Tuning a nanobody against a DUF402 protein

The target is a DUF402 domain-containing protein from Paenibacillus, possibly a single domain of it. The site spans its N-terminal stretch, several strands and the beginning of a helix, mixing charged patches with hydrophobic ones. Nothing here comes from a binding experiment: every structure and every outcome is computed.

Target sequence: MKQKIANRPHWSRIVQKRYYQRNVNDDVFEGYVSFLCLDKVREPLFVQYAEERICIAADGYTWLMLFPANRHHSITVMLDTQDQVLQWYFDIIKHMELNDEGVPVIHDLYLDLVLLPGGSYHILDEEELQEALDNGTIGTEDYEMAVQELESVRQSIENGNNPYVLHVQKYVELLRECRSI

Starting nanobody: QVQLVESGGGLVQAGDSLRLACAASGITSSLPAMGWFRQAPGKEREYIARIYTSDGSTYYADSVKGRYTISRDNAKNTAYLQMNSLKPEDTANYYCAALEDYLYKDQESFYDYWGQGTQVTVSS

Modelled complex:
Amino acid sequence: MKQKIANRPHWSRIVQKRYYQRNVNDDVFEGYVSFLCLDKVREPLFVQYAEERICIAADGYTWLMLFPANRHHSITVMLDTQDQVLQWYFDIIKHMELNDEGVPVIHDLYLDLVLLPGGSYHILDEEELQEALDNGTIGTEDYEMAVQELESVRQSIENGNNPYVLHVQKYVELLRECRSI
Amino acid sequence: QVQLVESGGGLVQAGDSLRLACAASGITSSLPAMGWFRQAPGKEREYIARIYTSDGSTYYADSVKGRYTISRDNAKNTAYLQMNSLKPEDTANYYCAALEDYLYKDQESFYDYWGQGTQVTVSS
């Protein structure tokens, strides 16, 4: 099962970074908010969605991450140099835990959804989930939970009710406070 | 610094098999994935296969599914691509690549380390 660590300690593409983390318990969720400020990268990172190419990591970008406790999703919001949202990236996860340094670690269940600011979204890696089930890496319970959670996220986006999209500016303001210290 | 070196390319006839190897050196941390790409003359590079280090799970592009098999020897830090039933359309430079971190995964831009490539030419 794939693991992702919030501060990306092994990712050498990031030449210079700052990392901030806060506990939150507010009207949106309870858990952790993390900010990975990409002060200098070795080279920009682009991603392709159908006909659209987006730069998701470059000098001065920030990855704002939301880790709701006891939920089967986490969110990475990629911000440009003006703190404008480039995309919301939803990971479907088995669970989130803290490592020995207190940093969030997610255990990824392969399915992902990317929401773009214009309102279009893309579901990613359905083939990986099916392959993991077929080869016994995950059981049917994990498979069904991942599909169910993805559908719940998708419905919240289509209905305009996704709280992480609706309230993203709250956490952008928190980021600005962290940077000013 | 991680270096990837491909070997096993060459000239073969349609229907033949070849096995490519990619040896990784300079590893100071695990490489979560190793994969194979190919580029035919005048074409964009194609992502064709990948294997995860943690669980050995694989991906294959539709163009090679059923004919190619990727495997890995973790003790030797070497990935292999077994290519069977080769066709002239498989003629390309074949590149090994490796991920440093599980980001999005399966897109070319996420691969941090690249080999120099090995040529495979399939004559009719």
């Amino acid at each position: 099962m794939k693991q992702k660590i919030a501060n990306r300690p092994h990712w050498s593409r990031i030449v210079q970074k700052r990392y901030y983390q806060r506990n939150v318990n507010d009207d949106v969720f309870e858990g952790y908010v993390s900010f990975l400020c990409l002060d200098k990268v070795r080279e920009p990172l682009f991603v392709q969605y159908a006909e659209e190419r987006i730069c998701i990591a470059a000098d001065g970008y920030t990855w704002l991450m939301l880790f709701p406790a006891n939920r089967h999703h986490s969110i990475t919001v990629m911000l440009d140099t003006q703190d404008q949202v480039l995309q919301w990236y939803f990971d479907i996860i088995k669970h989130m835990e803290l490592n020995d340094e207190g940093v969030p670690v997610i255990h990824d269940l392969y399915l992902d959804l990317v929401l773009l600011p214009g309102g279009s979204y893309h579901i990613l890696d359905e083939e990986e989930l099916q392959e993991a089930l077929d080869n016994g890496t995950i059981g049917t319970e994990d498979y069904e939970m991942a599909v169910q959670e993805l559908e719940s996220v998708r419905q919240s986006i289509e209905n305009g009710n996704n709280p992480y999209v609706l309230h993203v500016q709250k956490y952008v303001e928190l980021l600005r406070e962290c940077r000013s210290i | 610094q991680v270096q990837l070196v491909e070997s096993g390319g060459g000239l073969v006839q349609a229907g033949d098999s070849l096995r490519l190897a990619c040896a990784a050196s300079g590893i100071t941390s695990s490489l979560p994935a190793m994969g194979w790409f190919r580029q035919a003359p005048g074409k964009e590079r194609e992502y064709i296969a990948r294997i995860y280090t943690s669980d050995g799970s694989t991906y294959y592009a539709d163009s090679v599914k059923g004919r190619y098999t990727i495997s890995r020897d973790n003790a030797k830090n070497t990935a292999y691509l077994q290519m069977n039933s080769l066709k002239p359309e498989d003629t390309a430079n074949y590149y090994c690549a490796a991920l440093e971190d599980y980001l999005y995964k399966d897109q070319e831009s996420f691969y941090d380390y690249w080999g120099q490539g090995t040529q495979v030419t399939v004559s009719s």

Residues are numbered sequentially along each chain, without an antibody numbering scheme. The binder's CDR3 loop makes most of the starting contacts, while CDR2 reaches the target's Lys2 and Glu128. Each round applies one or more swaps to the running best and is judged against it.

Round 1. If you tried Asp101 to Glu in the binder's CDR3, what outcome for binding would you anticipate?

Result: A predicted improvement, and Glu101 is carried forward. Aspartate forms a salt bridge with the target's Arg8 and rests against Trp11. Glutamate does both and also lies along Arg8, so its extra carbon may suit the gap. Elsewhere, the binder's Tyr59 settles against the target's Glu128 and Glu131.

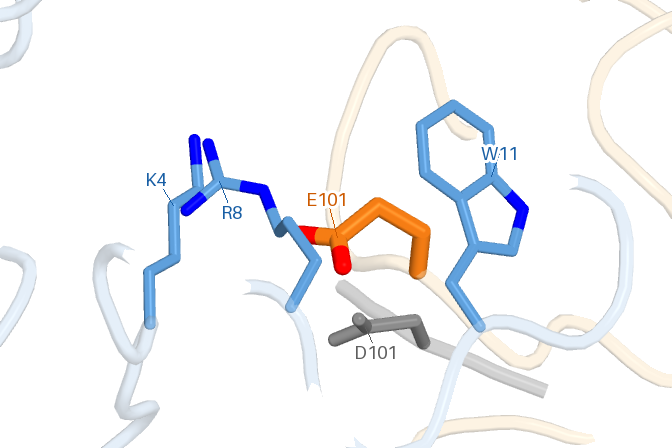
Asp101 to Glu beside the target's Lys4, Arg8 and Trp11, with the old side chain gray, the new one orange and target residues blue. In every panel, a dashed line is a polar contact in that particular model; the discussion ignores those that don't recur across predictions.

Round 2. If Tyr52 to Leu, Tyr59 to Arg and Tyr102 to Phe went into the binder, would the complex be more or less stable?

Result: Less stable in the model, so all are dropped. In CDR2, Leu52 cannot make tyrosine's hydrogen bond to the target's Glu128. Arg59 gains a salt bridge there but leaves Glu131. In CDR3, Phe102 stays against the target's Lys2 and Lys4 but loses a backbone hydrogen bond. The blame cannot be divided.

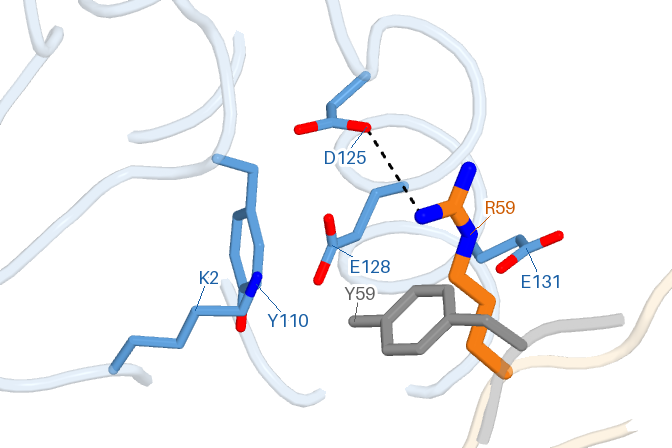
Tyr59 to Arg near the target's Asp125, Glu128 and Glu131.

Round 3. Does pairing Ser54 to Asp with Gly56 to Asn in CDR2 compromise recognition of the target?

Result: No, predicted recognition improves, and both are kept. The contacts do not explain why: Asp54 only grazes the target's Met1, and position 56 makes no lasting contact before or after. Later models show Asp54 bridging to the target's Lys2, so charge attraction may contribute.

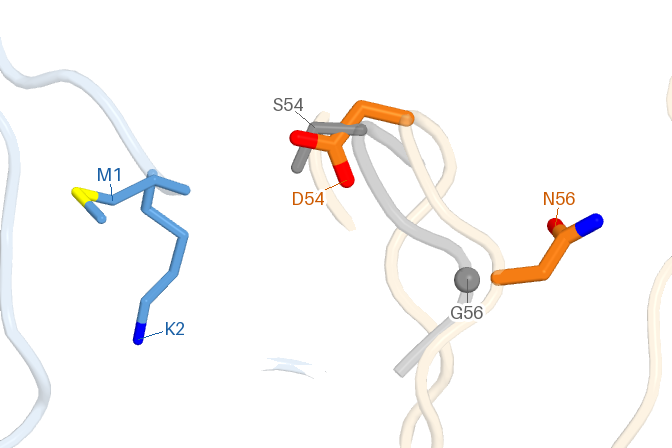
Ser54 to Asp and Gly56 to Asn, with the target's Met1 and Lys2.

Round 4. Is the CDR3 combination of Tyr102 to Glu, Tyr104 to Asp and Gln107 to Asn an upgrade?

Result: No, a large predicted downgrade, and it is discarded. No reliable binding pose emerges, so only the old contacts can guide us. Tyr104 sits among the target's Val47, Tyr49, Ile56, Tyr89, Val114 and Leu124, hydrogen bonding to Tyr49 and Gln87. A small, charged aspartate seems ill suited to that mostly hydrophobic pocket. However, Tyr102's contact with Lys2 and Gln107's bond to the Gln48 backbone are also at stake.

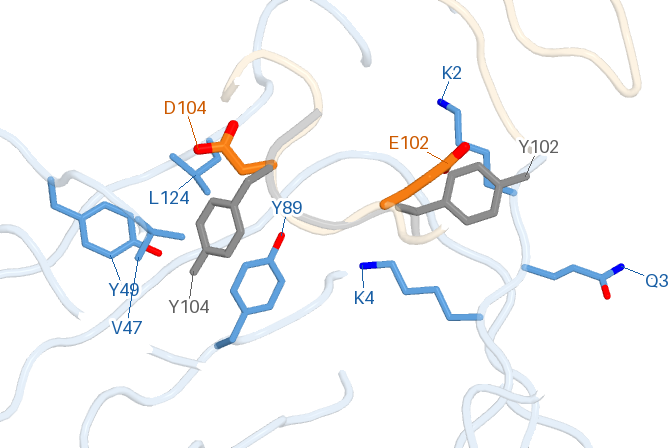
Tyr104 to Asp and Tyr102 to Glu, with target residues including Lys2, Val47, Tyr49 and Tyr89.

Round 5. Predict the consequence of Lys105 to Leu, in CDR3, for target engagement.

Result: Probably weaker engagement, so lysine stays. Leucine trades salt bridges with the target's Asp125 and Glu128 for contact with Leu124, and the binder's Tyr104 loses some of its packing. Either loss could matter in this design.

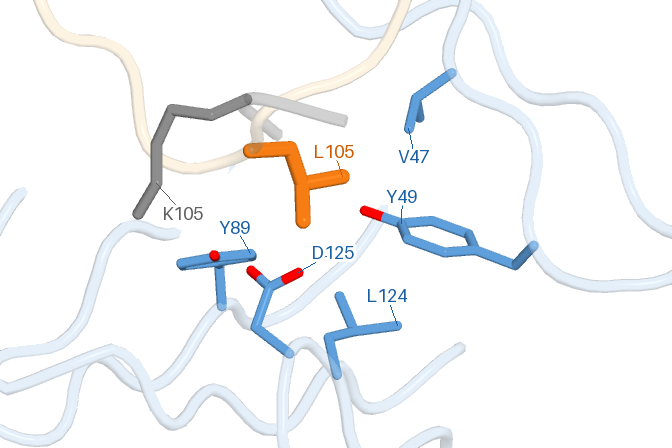
Lys105 to Leu near the target's Leu124 and Asp125, with the old binder overlaid on the new pose.

Round 6. What would you expect for binding from Pro32 to Val in CDR1?

Result: A predicted improvement, and Val32 joins the running best. Neither residue holds a contact with the target, so the effect is presumably indirect, perhaps through loop shape. The binder's Phe110 gains contact with the target's Phe46, and its Tyr52 with Glu128.

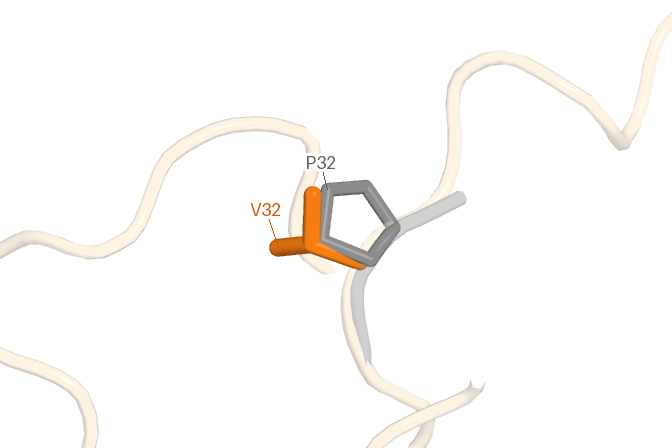
Pro32 to Val, with no target residue close enough to draw.

Round 7. With Glu100 to Arg in CDR3, would the complex be more or less stable?

Result: Far less stable by prediction, and the swap is dropped. Glutamate lies against the target's Trp11 and hydrogen bonds to both the backbone and side chain of Ser12. Arginine yields no trustworthy pose. It cannot accept those bonds, and its positive charge may be unwelcome near the target's Arg13.

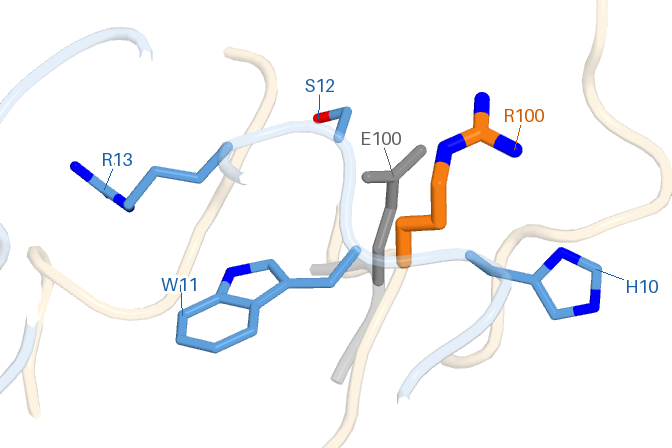
Glu100 to Arg beside the target's His10, Trp11, Ser12 and Arg13.

Round 8. Does Glu100 to Asp compromise recognition?

Result: Yes, modelled recognition is compromised, so glutamate remains. Aspartate keeps the same contacts with the target's Trp11 and Ser12, but other binder residues let go: Tyr102 of Lys4, Phe110 of Phe46 and Asp112 of Trp11. The shorter side chain may pull the loop out of position to reach its partners.

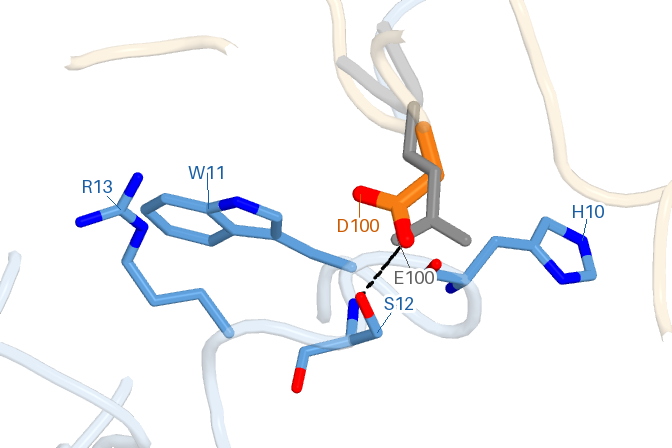
Glu100 to Asp beside the target's His10, Trp11, Ser12 and Arg13.

Round 9. Is Glu101 to Tyr, together with Gln107 to Asn, an upgrade?

Result: No, the model calls it a large downgrade, and neither is kept. Tyr101 touches the target's Lys4, Arg8 and Trp11, but offers Arg8 a hydrogen bond in place of a salt bridge. The shorter Asn107 loses the bond to the Gln48 backbone, and the binder's Ser109 and Phe110 release the target's Phe46. Either swap could be responsible.

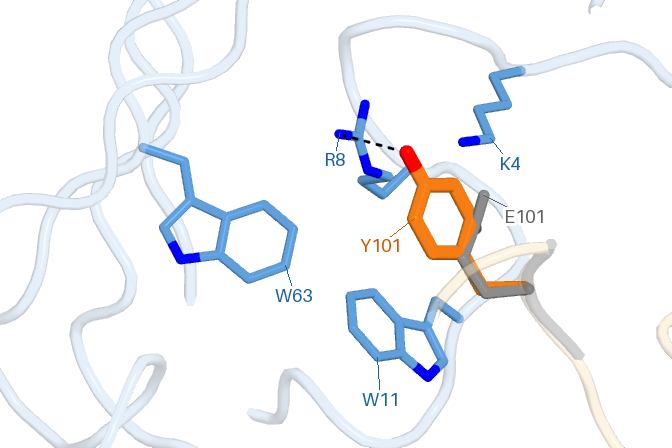
Glu101 to Tyr among the target's Lys4, Arg8, Trp11 and Trp63.

Round 10. How would Tyr102 to His affect target engagement?

Result: Probably no change in engagement, so tyrosine stays. Histidine covers less of the target's N-terminal stretch but keeps the contact with Lys2 and the backbone hydrogen bond to Lys4. Those may matter more than ring size.

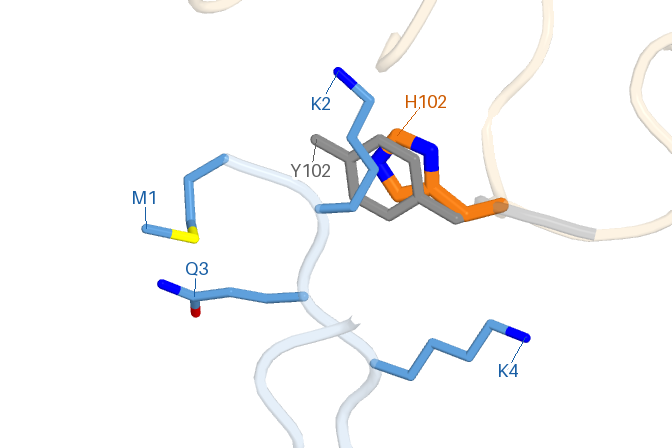
Tyr102 to His along the target's Met1, Lys2, Gln3 and Lys4.

Round 11. If you tried Tyr52 to Asn with Ser109 to Leu, what would you anticipate for binding?

Result: A steep predicted decline, and both are rejected. Asn52 hardly reaches the target's Lys2 or Glu128, losing tyrosine's hydrogen bond. In CDR3, Leu109 rests on the target's Phe46 but gives up serine's bonds to Arg13 and the Phe46 backbone. The binder's Asp54 and Asp55 also lose their salt bridges to Lys2. Neither swap is tested alone.

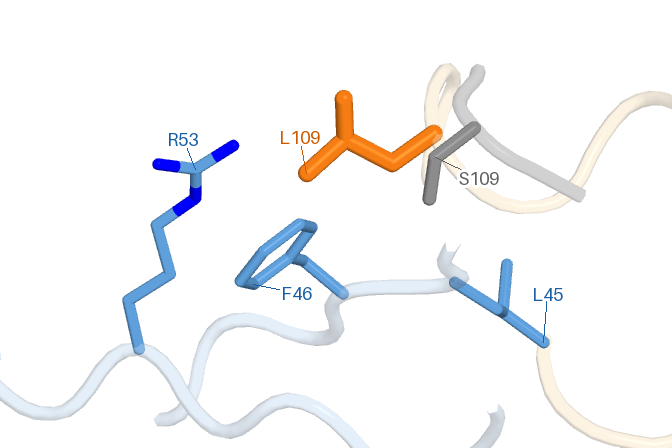
Ser109 to Leu near the target's Leu45, Phe46 and Arg53.

Round 12. If Leu99 to Ala, Lys105 to Leu and Ser109 to Pro all went into CDR3, would the complex be more or less stable?

Result: More stable in the model, and all are carried forward. The contacts offer no explanation. Position 99 has no lasting contact either way, Leu105 gives up lysine's salt bridges, and Pro109 keeps the backbone bond to the target's Arg13 but loses the one to Phe46. Proline might stiffen the loop usefully, but no swap can claim the credit. Leu105 alone was unfavorable earlier, so it may depend on its neighbors or simply be carried along.

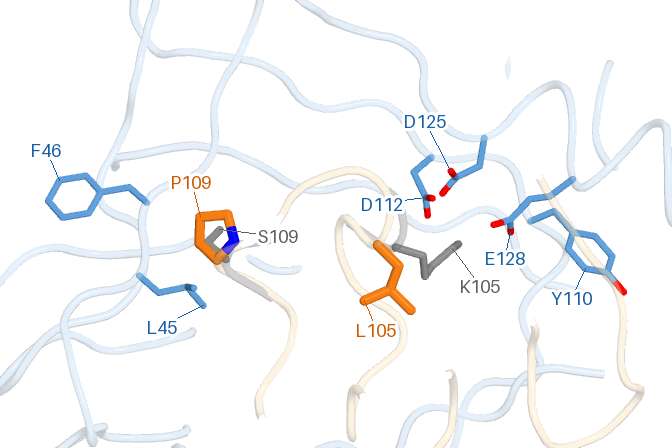
Ser109 to Pro and Lys105 to Leu, with target residues including Leu45, Phe46, Asp125 and Glu128.

Round 13. Does Tyr102 to Trp compromise recognition?

Result: No, predicted recognition is essentially unaffected, and tyrosine stays. Tryptophan preserves the contact with the target's Lys2 and the backbone bond to Lys4. Its larger ring also lies against Lys4, to no evident benefit.

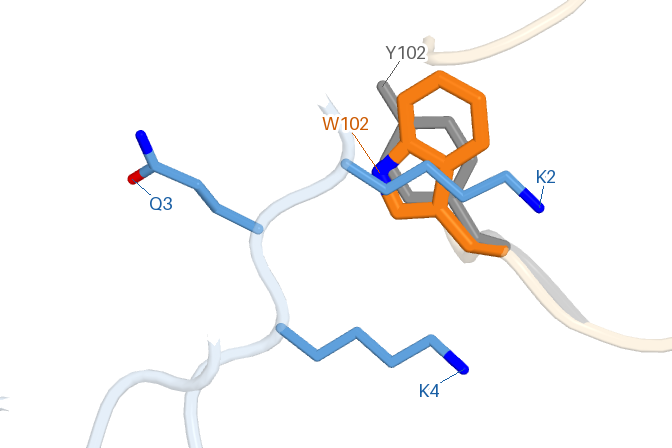
Tyr102 to Trp along the target's Lys2, Gln3 and Lys4.

Round 14. Is Glu100 to Ser plus Gln107 to His an upgrade?

Result: No, a large computed downgrade, and the pair is dropped. Ser100 bonds to the target's backbone at His10 and Ser12 but loses Trp11 and the Ser12 side chain. His107 abandons the target's Gln48, and the binder's Asp112 loses its grip on Trp11 and Arg13. Both ends of CDR3 seem to loosen, though the swaps cannot be separated.

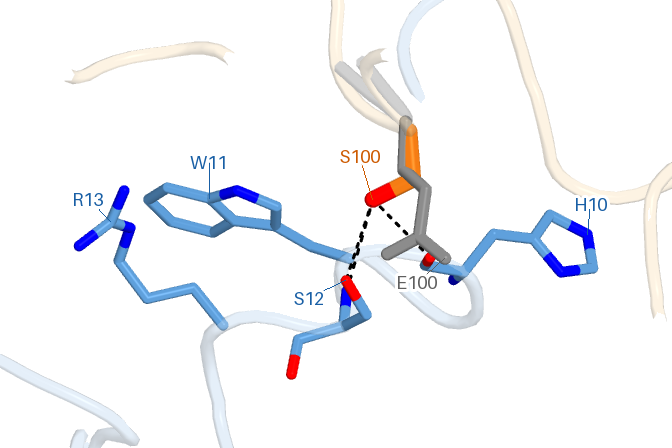
Glu100 to Ser beside the target's His10, Trp11, Ser12 and Arg13.

Round 15. Predict the consequence of Ser30 to Phe, combined with Tyr102 to Trp, for target engagement.

Result: Probably no change, so neither is adopted. In CDR1, Phe30 leans on the target's His10, which serine only brushes, while Trp102 behaves as before. Extra contact at this edge appears to add little.

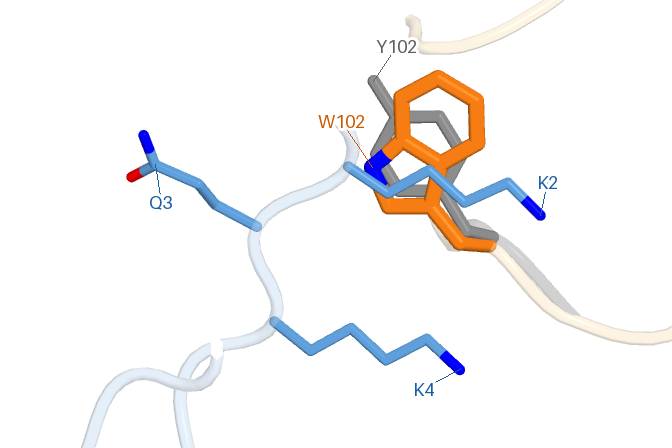
Tyr102 to Trp, with the target's Lys2, Gln3 and Lys4.

Round 16. What would you anticipate for binding from Ser30 to Thr?

Result: Essentially no predicted change, and serine stays. Both small side chains merely skim the target's His10, which fits a peripheral position.

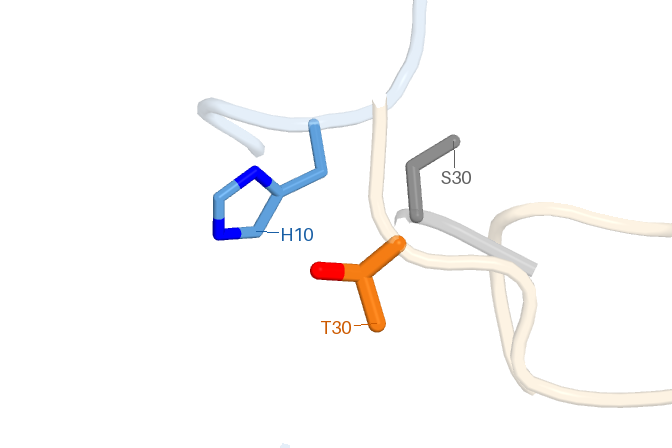
Ser30 to Thr near the target's His10.

The best design overall comes from round 12. It carries Pro32 to Val, Ser54 to Asp, Gly56 to Asn, Leu99 to Ala, Asp101 to Glu, Lys105 to Leu and Ser109 to Pro. It is predicted to bind far better than the start, with a confidently modelled interface.

Final nanobody: QVQLVESGGGLVQAGDSLRLACAASGITSSLVAMGWFRQAPGKEREYIARIYTDDNSTYYADSVKGRYTISRDNAKNTAYLQMNSLKPEDTANYYCAAAEEYLYLDQEPFYDYWGQGTQVTVSS

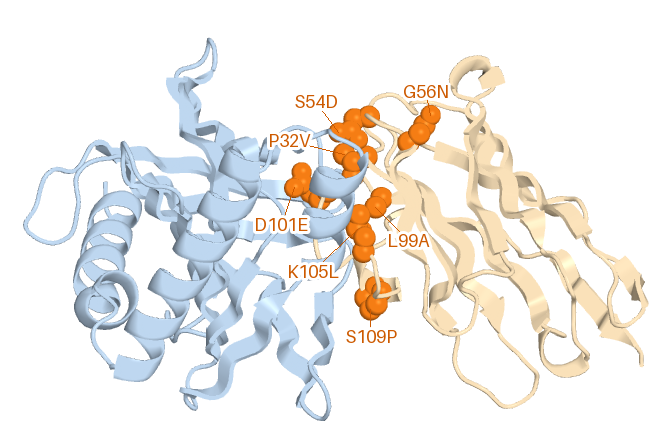
The final complex, target pale blue and binder pale orange, with side chains that differ from the start as orange spheres.

So what does this target want? The predictions favor a CDR3 with glutamate at 100, facing the target's Trp11 and Ser12, and at 101, facing Arg8. Aspartate does less well at both. The binder's Asp112 adds a salt bridge to the target's Arg13. For the hydrophobic strands, the models retain the binder's Leu103 against Trp63 and Tyr89, Tyr104 in its pocket, and Phe110 against Leu45, Phe46, Val47 and Ile56, though none is varied alone.

Around that core, the binder's Gln107 holds the target's Gln48 backbone, and its Arg50, Tyr52, Tyr59 and Lys65 meet the acidic helix at Glu127, Glu128 and Glu131. Valine is favored over proline at binder position 32, while 30 and 102 tolerate several side chains. The predictions argue against shortening Glu100 or reversing its charge. They also suggest caution about replacing Tyr52, Tyr104 or Gln107, since every combination that does so fares worse.